The target is a MoaD/ThiS family protein, with the sequence: MATQIVMDHSGDMRHHFDPTDAHASAEARRRFETLIAAGFTAAVRMRPGDVRRLTAFDPHADETVFFPRLVGG

The starting antibody Fv, numbered sequentially along each of VH and VL, is: VH: EVQLVESGGGLVQPGGSLRLSCAASGFTFSSYFMNWVRQAPGKGLEWVANIMRNDEFRYYVDSVRGRFTISRDNAKNSLYLQMNSLRAEDTAVYYCARDYIPKKPSDTEETHYWGQGTLVTVSS VL: DIQMTQSPSTLSASVGDRVTITCRASQSIGNYLAWYQQKPRKAPKLLIYKASILQSGVPSRFSGSGSGTEFTLTISSLQPDDFATYYCQQGDDLPWTFGGGTKVEIK

Predicted starting complex, target first:
């Protein structure tokens, strides 16, 4: 199972999906693209406290986090 | 009233360790991303580290990666910076700062808070 | 890392002058740029976010403009309280880098 985690003002929303299921993977791709267009930053976790920025959907990523860009502070 | 109060700064020898704390009050601490930003005496600002709402996601500037650890205790409304293998170039005032998280990326509502800082001096 | 270049590094001005400070990014950052004011021995204070939006409580003589790679902070009529150092910071990509600062001094 893979996970997309959306972090916004209201909390963290986790979306679990089976990356081998074509319908679930297509939904995950659409979510990625929608969130990027809305101004989120996406990253994949390499290890605790270390993430790598993603600019395109990675169908092999186990855990992808989405968080807002810095507005100030 | 939102407050951020840093503590734990002081004089330490190169190679030493120091733990900074930031006590938060006046807001729901667990809902915010937090940052450490530093300023060497007479120099500009440098972002050091960020932590999201829990300990899962942390970011560091390259110069401190592997030596510094950002952490938080949401039950105690506290942010921490564990600094190991300290170097003279780590000498700075360290600020904790609250990162704004908009309701959606296009939102413009914002309140920003920085603490008053704590001085770390790394010297023989 | 995104490099942020501020100019000038020091600016001498008189009360009432129009002051313009420039910040340039090494790549497009959209409008994810903030301006801070810092007085000696004090924490930075946010003035402007999203390139052009005034933070609550900031006097209307401050304004910001720009997008992409070039940004300006303008003080339309400099007041005694405005003698300070100003920093830009990009919020588009980690690490969230600052410009080198612009010190505004009394002429």
């Amino acid at each position: 199972m893979a996970t997309q985690i959306v972090m916004d003002h209201s909390g963290d929303m986790r979306h679990h999906f089976d990356p081998t299921d074509a319908h679930a993977s297509a939904e995950a791709r659409r979510r990625f693209e929608t969130l990027i267009a809305a101004g989120f930053t996406a990253a994949v976790r390499m290890r605790p406290g270390d993430v790598r920025r993603l600019t395109a959907f990675d169908p092999h990523a186990d855990e992808t986090v989405f968080f807002p860009r810095l507005v100030g502070g | 009233e939102v407050q951020l109060v840093e503590s734990g700064g002081g004089l330490v020898q190169p190679g030493g360790s120091l733990r900074l704390s930031c006590a938060a009050s006046g807001f729901t601490f667990s809902s915010y991303f937090m940052n450490w930003v530093r300023q060497a005496p007479g120099k500009g600002l440098e972002w050091v580290a960020n932590i999201m709402r829990n300990d899962e996601f942390r970011y560091y500037v390259d110069s401190v990666r592997g030596r510094f650890t950002i952490s938080r205790d949401n039950a105690k409304n506290s942010l921490y910076l564990q600094m190991n293998s300290l170097r003279a170039e780590d000498t700075a005032v360290y600020y904790c700062a609250r990162d704004y998280i908009p309701k959606k990326p296009s939102d413009t509502e914002e309140t920003h808070y920085w603490g008053q800082g704590t001085l770390v001096t790394v010297s023989s | 890392d995104i490099q942020m270049t501020q100019s000038p590094s020091t600016l001498s001005a008189s009360v009432g002058d129009r002051v313009t400070i420039t910040c340039r990014a090494s790549q497009s950052i959209g409008n994810y740029l903030a301006w801070y004011q810092q007085k000696p021995r004090k924490a930075p204070k946010l003035l402007i976010y999203k390139a052009s939006i005034l933070q609550s409580g900031v006097p209307s003589r401050f304004s910001g403009s720009g997008s992409g790679t070039e940004f300006t902070l303008t003080i339309s009529s400099l007041q005694p309280d405005d003698f300070a150092t100003y920093y830009c910071q990009q919020g588009d990509d980690l690490p969230w880098t600052f410009g080198g600062g612009t010190k505004v001094e009394i002429k």

All structures and binding outcomes here are computed predictions, and none has been measured.

The first candidate carries VH F57Y, and the modelled interface improves. The starting design cannot be placed reliably on the target, so the phenylalanine has no contacts to compare. The tyrosine, in CDR-H2, lies against I5, M7, V51 and V65 on the target's strands and hydrogen-bonds to target E63. Its ring suits that hydrophobic patch, and the added hydroxyl probably fixes its position. This becomes the best design so far.

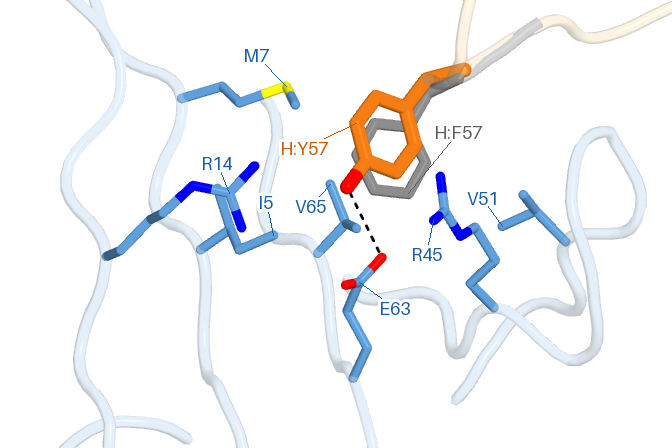
VH F57Y, with the old side chain in gray, the new one in orange, and target residues including I5, M7, V51, E63 and V65 in blue. Only one of the repeated predictions is pictured each time, with dashes for its possible hydrogen bonds; the text goes by what most predictions agree on, which may be fewer bonds.

With VL D92R, the candidate is predicted to bind far more weakly. The CDR-L3 aspartate rests against target R69, forming a salt bridge and a backbone hydrogen bond with it. Arginine would put two positive charges together, a likely reason why no dependable binding arrangement emerges. The aspartate stays.

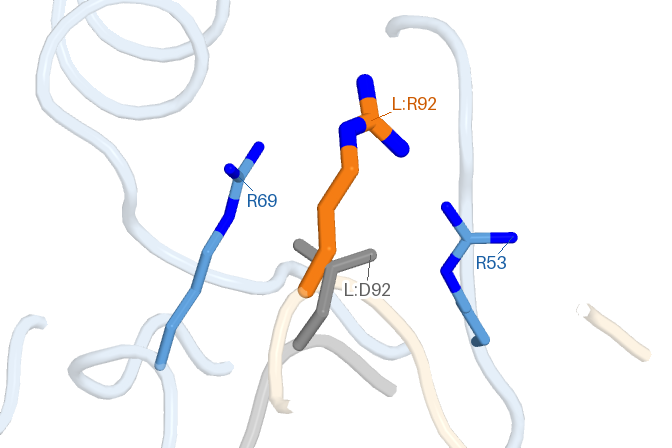
VL D92R, shown with target R53 and R69.

Combining VH M52F, VH Y57F and VL Y32N gives a candidate that underperforms in silico. Beforehand, VH M52 touches target M7 and F67, VH Y57 covers the hydrophobic patch, and VL Y32 leans on target R69. Afterwards, the binder's placement is too uncertain to assign contacts. Losing the tyrosine hydroxyl in VH is a reasonable suspect, but the other substitutions could also contribute. None is kept.

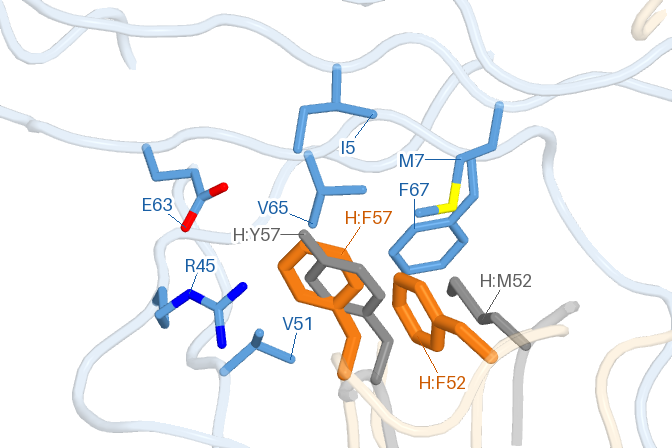
VH Y57F and M52F, with target residues including M7, E63, V65 and F67.

Next come VH E56D, R58A and Y100V, and the modelled interface improves greatly. The old VH E56 and R58 only graze the target around G49. Now VH D56 makes a backbone-to-backbone hydrogen bond with target G49, as does its unchanged neighbour VH D55, while VH A58 sits against G49 and pairs with the backbone of target V51. Shorter side chains may let CDR-H2 approach closely enough for this pairing.

In CDR-H3, VH V100 brushes target V71 and G72, where the tyrosine had no lasting contact. VH Y57 also gains a hydrogen bond to target R14, and VL L94 reaches target R53. The credit belongs to the three substitutions as a group, and all pass into the best design so far.

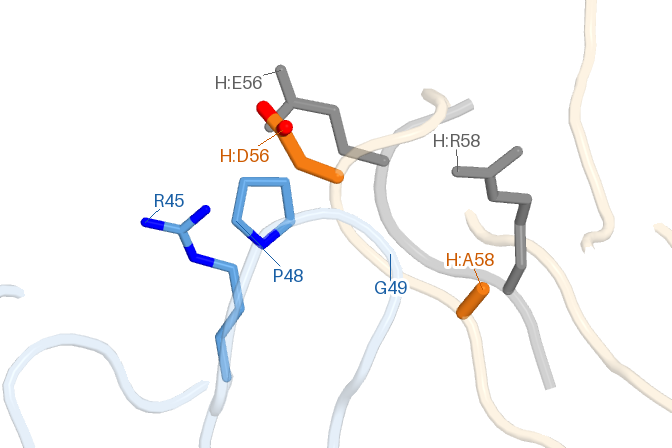
VH E56D and R58A, beside target R45, P48 and G49.

A candidate with VH D55Y, D56H and D99Y is predicted to bind more weakly. Both backbone bonds to target G49 survive, and VH H56 adds a hydrogen bond to target R45. VH Y99 presses on target L70, which the aspartate only skimmed, and bonds to the backbone of target P68. However, VH P102 loses its contact with P68. The new contacts evidently do not guarantee a better prediction, and the set is dropped.

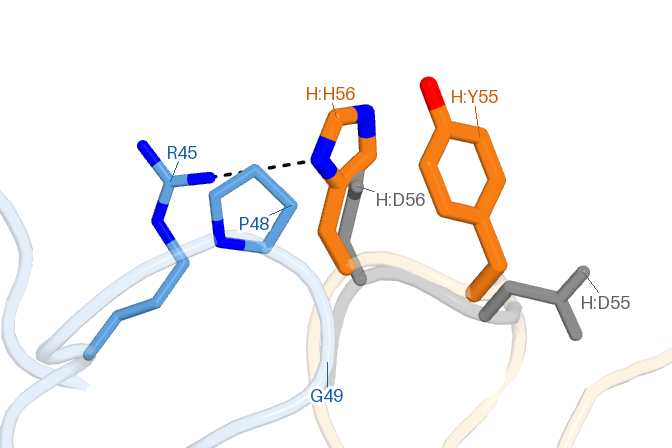
VH D56H and D55Y, near target R45, P48 and G49.

VH D55L on its own makes the modelled interface deteriorate sharply. The backbone bond from this position to target G49 fades to a glancing contact, and VH Y57 loses its bond to target R14, although VL Q89 now meets target L70. Since the G49 bond uses the main chain, the side chain probably acts indirectly, perhaps by supporting the shape of the CDR-H2 turn. Leucine is not adopted.

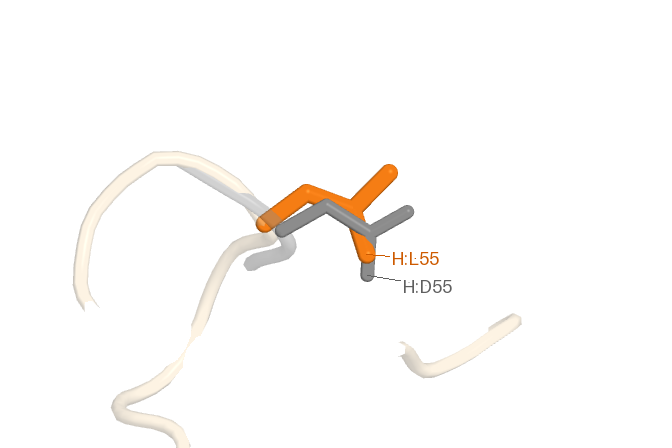
VH D55L, with no target residue near enough to be drawn.

Together, VH F33Y, D56S and P102I underperform by a wide margin in silico. The original residues each hold a different site: VH F33 contacts target M7 and F67, VH D56 pairs with target G49, and VH P102 rests on target P68. The substituted binder finds no reliable position, so the damage cannot be traced to any one change. All three are discarded.

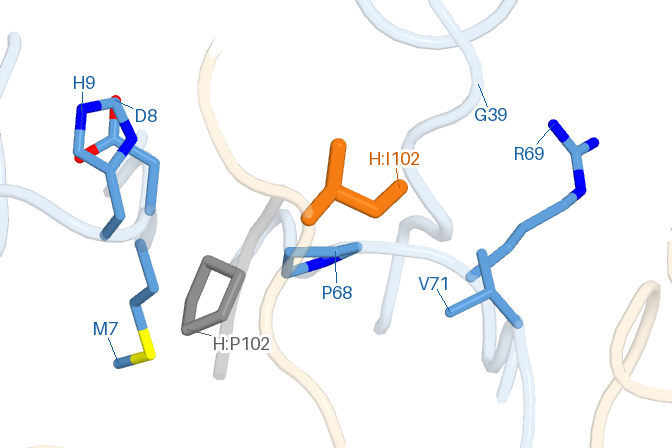
VH P102I, with target residues including D8, H9 and P68.

With VH P102L, VL Y32R and VL Y49H, the modelled interface deteriorates. The leucine contacts target D8 and H9 instead of P68. VL R32 still lies against target R69, but now brings a like charge close to it, and VL H49 scarcely reaches target V71, which the tyrosine covered. VL A34 gains target G72, while VL Y36 loses its bond to the backbone of target G73 and VL L94 leaves target R53. Repulsion and looser packing may both contribute, and the best design so far stands.

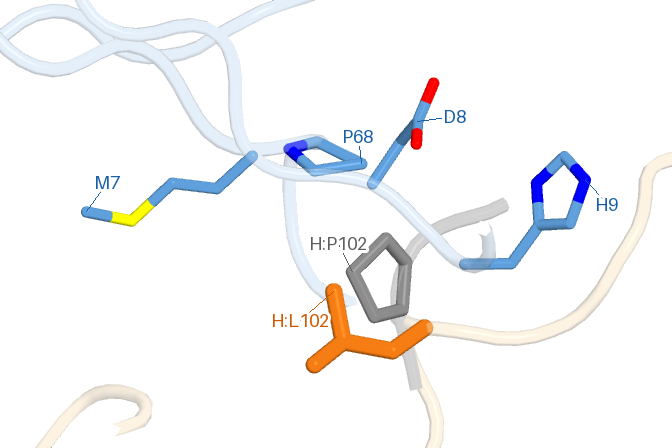
VH P102L, shown with target M7, D8, H9 and P68.

The combination of VH R53S, VH Y57F and VL Y32W is predicted to bind much more weakly. VH R53 forms a salt bridge with target D12 and hydrogen-bonds to the backbone of target D8 and G11, whereas serine makes only faint contact there. VH F57 retains part of the hydrophobic patch but cannot bond to target E63 or R14. VL W32 lies on target R69 much as tyrosine does. Although VH D56 gains a bond to target R45, neighbouring contacts with target G49, V65 and F67 are lost. Stripping polar anchors from CDR-H2 is a plausible cause, and nothing is carried forward.

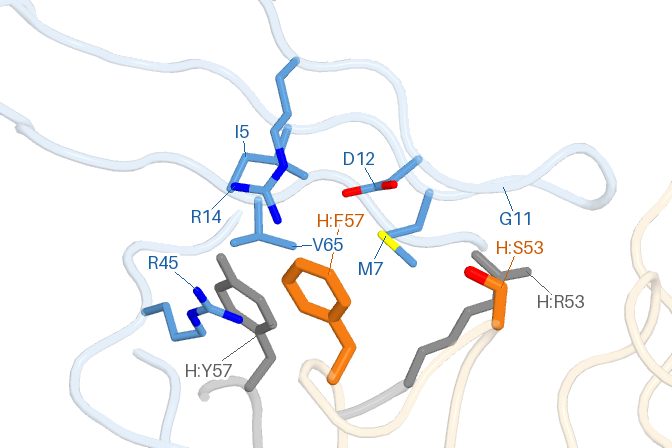
VH Y57F and R53S, with target residues including M7, G11, D12 and R14.

The single substitution VL W96Y outperforms the best design so far in silico. Tryptophan at this CDR-L3 position touches target F67 and L70, while tyrosine keeps only L70. The hydrogen bond between VH Y57 and target R14 disappears, as does the backbone bond from VL D92 to target R69, so neither seems essential. The smaller ring may fit more comfortably, but the contacts do not explain the gain. The tyrosine is kept.

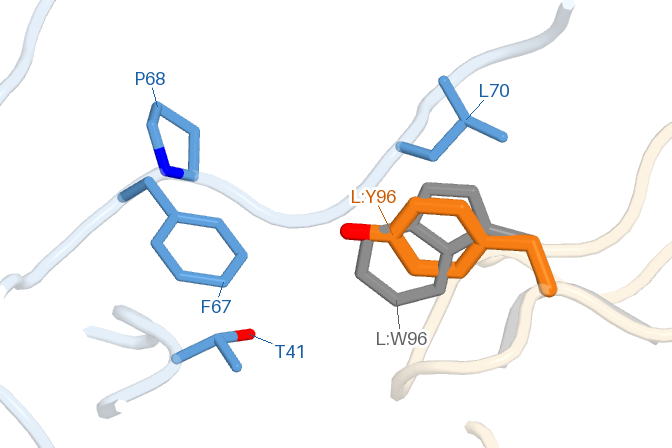
VL W96Y, beside target T41, F67, P68 and L70.

Changing that position again, with VL Y96H, gives a candidate predicted to bind far more weakly. Histidine still touches target L70, VL K50 gains a backbone bond with target V71, and VL D92 recovers its bond to target R69. The contacts again offer little explanation. Histidine is smaller and more polar than either tyrosine or tryptophan, and may cover the leucine less well. Tyrosine remains.

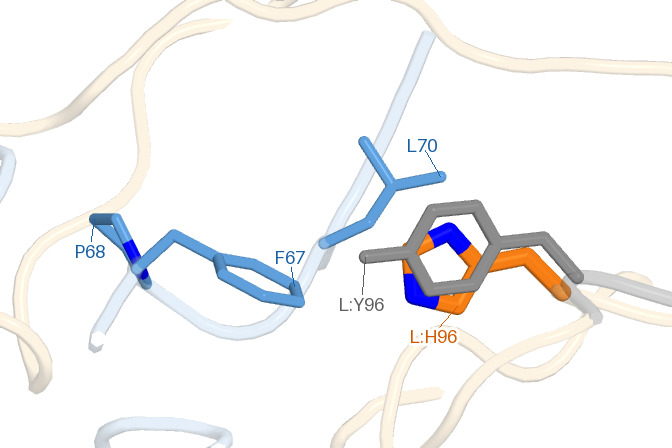
VL Y96H, beside target F67, P68 and L70.

VH D55N leaves the modelled interface about as good as before. Asparagine preserves the backbone bond with target G49, so the negative charge appears dispensable. Tyrosine also kept that bond, but in a candidate that fared worse, and leucine lost it. A small polar side chain therefore seems the safest fit for this turn. The best design so far retains aspartate.

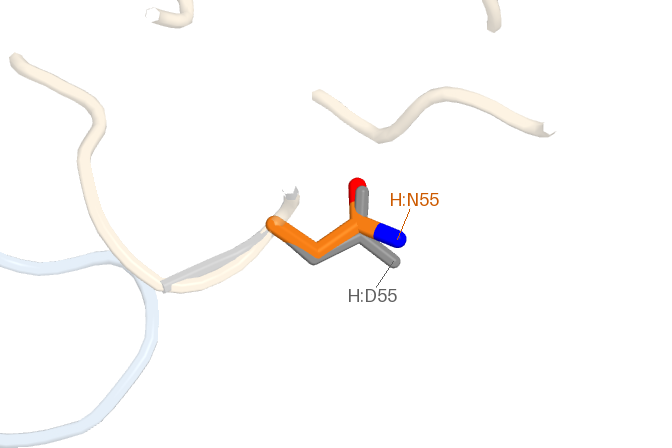
VH D55N, with no target residue within drawing distance.

When VH P102G, VL Q55E and VL D93I are introduced, the modelled interface deteriorates markedly. Glycine only brushes target H9 and P68, where proline sat firmly on P68, and it may leave CDR-H3 more flexible. VL I93 stays against target R53 but cannot form the aspartate's salt bridge, and VL L94 loses that arginine too. VL position 55 has no persistent contact before or after. The set is rejected.

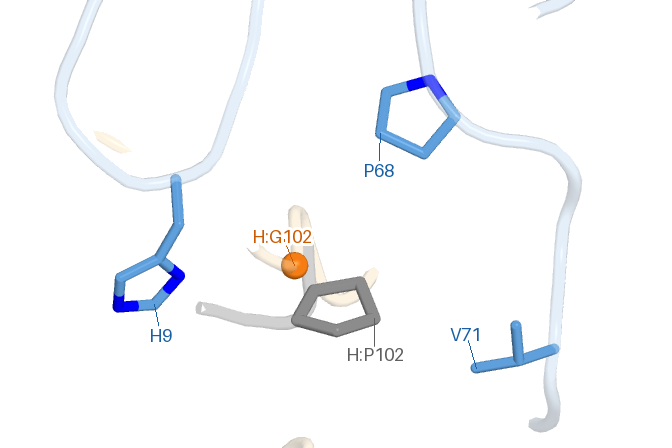
VH P102G, shown with target H9, P68 and V71.

A candidate bearing VH D56L, VH K104V and VL D93Y falls far behind in silico. VH L56 keeps the backbone bond to target G49 and adds contact with target P48. VH V104 meets target H9, whereas the lysine had no stable partner. VL Y93 lies against target R53, and VL L94 gains a backbone bond to it, but the salt bridge is gone. The extra packing may not make up for that lost charge pair, and these substitutions are set aside.

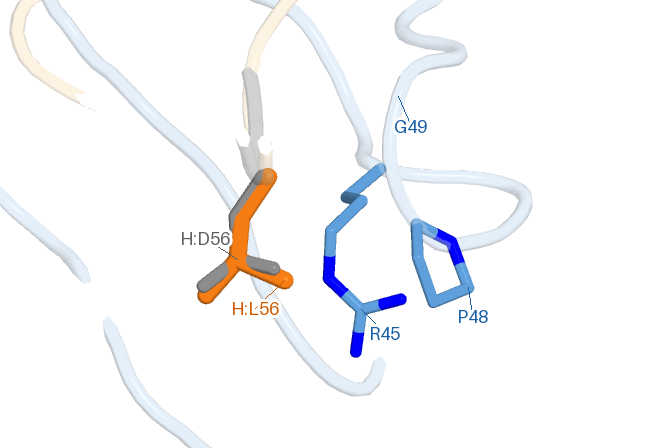
VH D56L, near target R45, P48 and G49.

With VH F33M, VH Y59S and VL D93S, predicted binding is much weaker. Methionine keeps target F67 but misses M7, VH S59 hardly reaches target V51 where tyrosine lay against it, and VL S93 touches target R53 without a salt bridge. VL D92 gains backbone bonds to target T41 and R69, but contacts from VH M52, VH D55 and VL L94 drop away. Every replacement of VL D93 accompanies a large decline, which suggests its charge matters, though it is never changed alone. This set is also left behind.

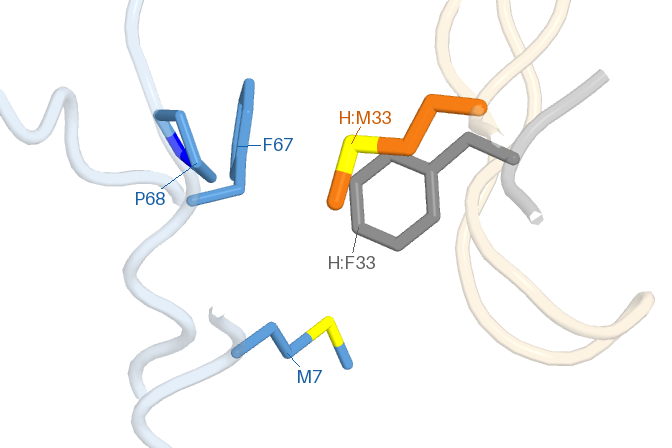
VH F33M, with target M7, F67 and P68.

The best design overall carries VH F57Y, E56D, R58A and Y100V together with VL W96Y. It far outperforms the starting design in silico, and its interface is modelled with confidence.

Its sequence is: VH: EVQLVESGGGLVQPGGSLRLSCAASGFTFSSYFMNWVRQAPGKGLEWVANIMRNDDYAYYVDSVRGRFTISRDNAKNSLYLQMNSLRAEDTAVYYCARDVIPKKPSDTEETHYWGQGTLVTVSS VL: DIQMTQSPSTLSASVGDRVTITCRASQSIGNYLAWYQQKPRKAPKLLIYKASILQSGVPSRFSGSGSGTEFTLTISSLQPDDFATYYCQQGDDLPYTFGGGTKVEIK

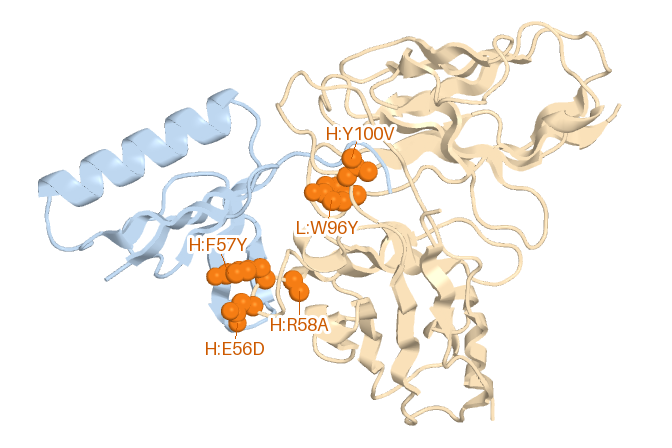
The final complex, with the target in pale blue, the binder in pale orange and the side chains that differ from the start as orange spheres.

Against this target, the predictions favor hydrophobic cover for the strand face formed by I5, M7, V51, V65 and F67, supplied by VH F33, M52, Y57 and Y59. Tyrosine at VH 57 is especially well supported, since it also bonds to target E63. Nearby, they favor backbone pairing with target G49 and V51, using aspartate or asparagine at VH 55 and short side chains at VH 56 and 58.

Along the target's C-terminal loop, the preferred design places VH P102 on P68, VL Y32 on R69, VL Y96 on L70 and VL Y49 on V71. Opposite charges complete the interface: VL D92 with target R69, VL D93 with target R53, VH R53 with target D12, and the untested VH R65 with target D50.

The clearest things to avoid are arginine at VL 92, leucine at VH 55 and histidine at VL 96. More tentatively, because the evidence comes from combined substitutions, the predictions disfavor replacing VH P102, shrinking the aromatic side chains that cover the target, or trading a salt bridge for extra packing.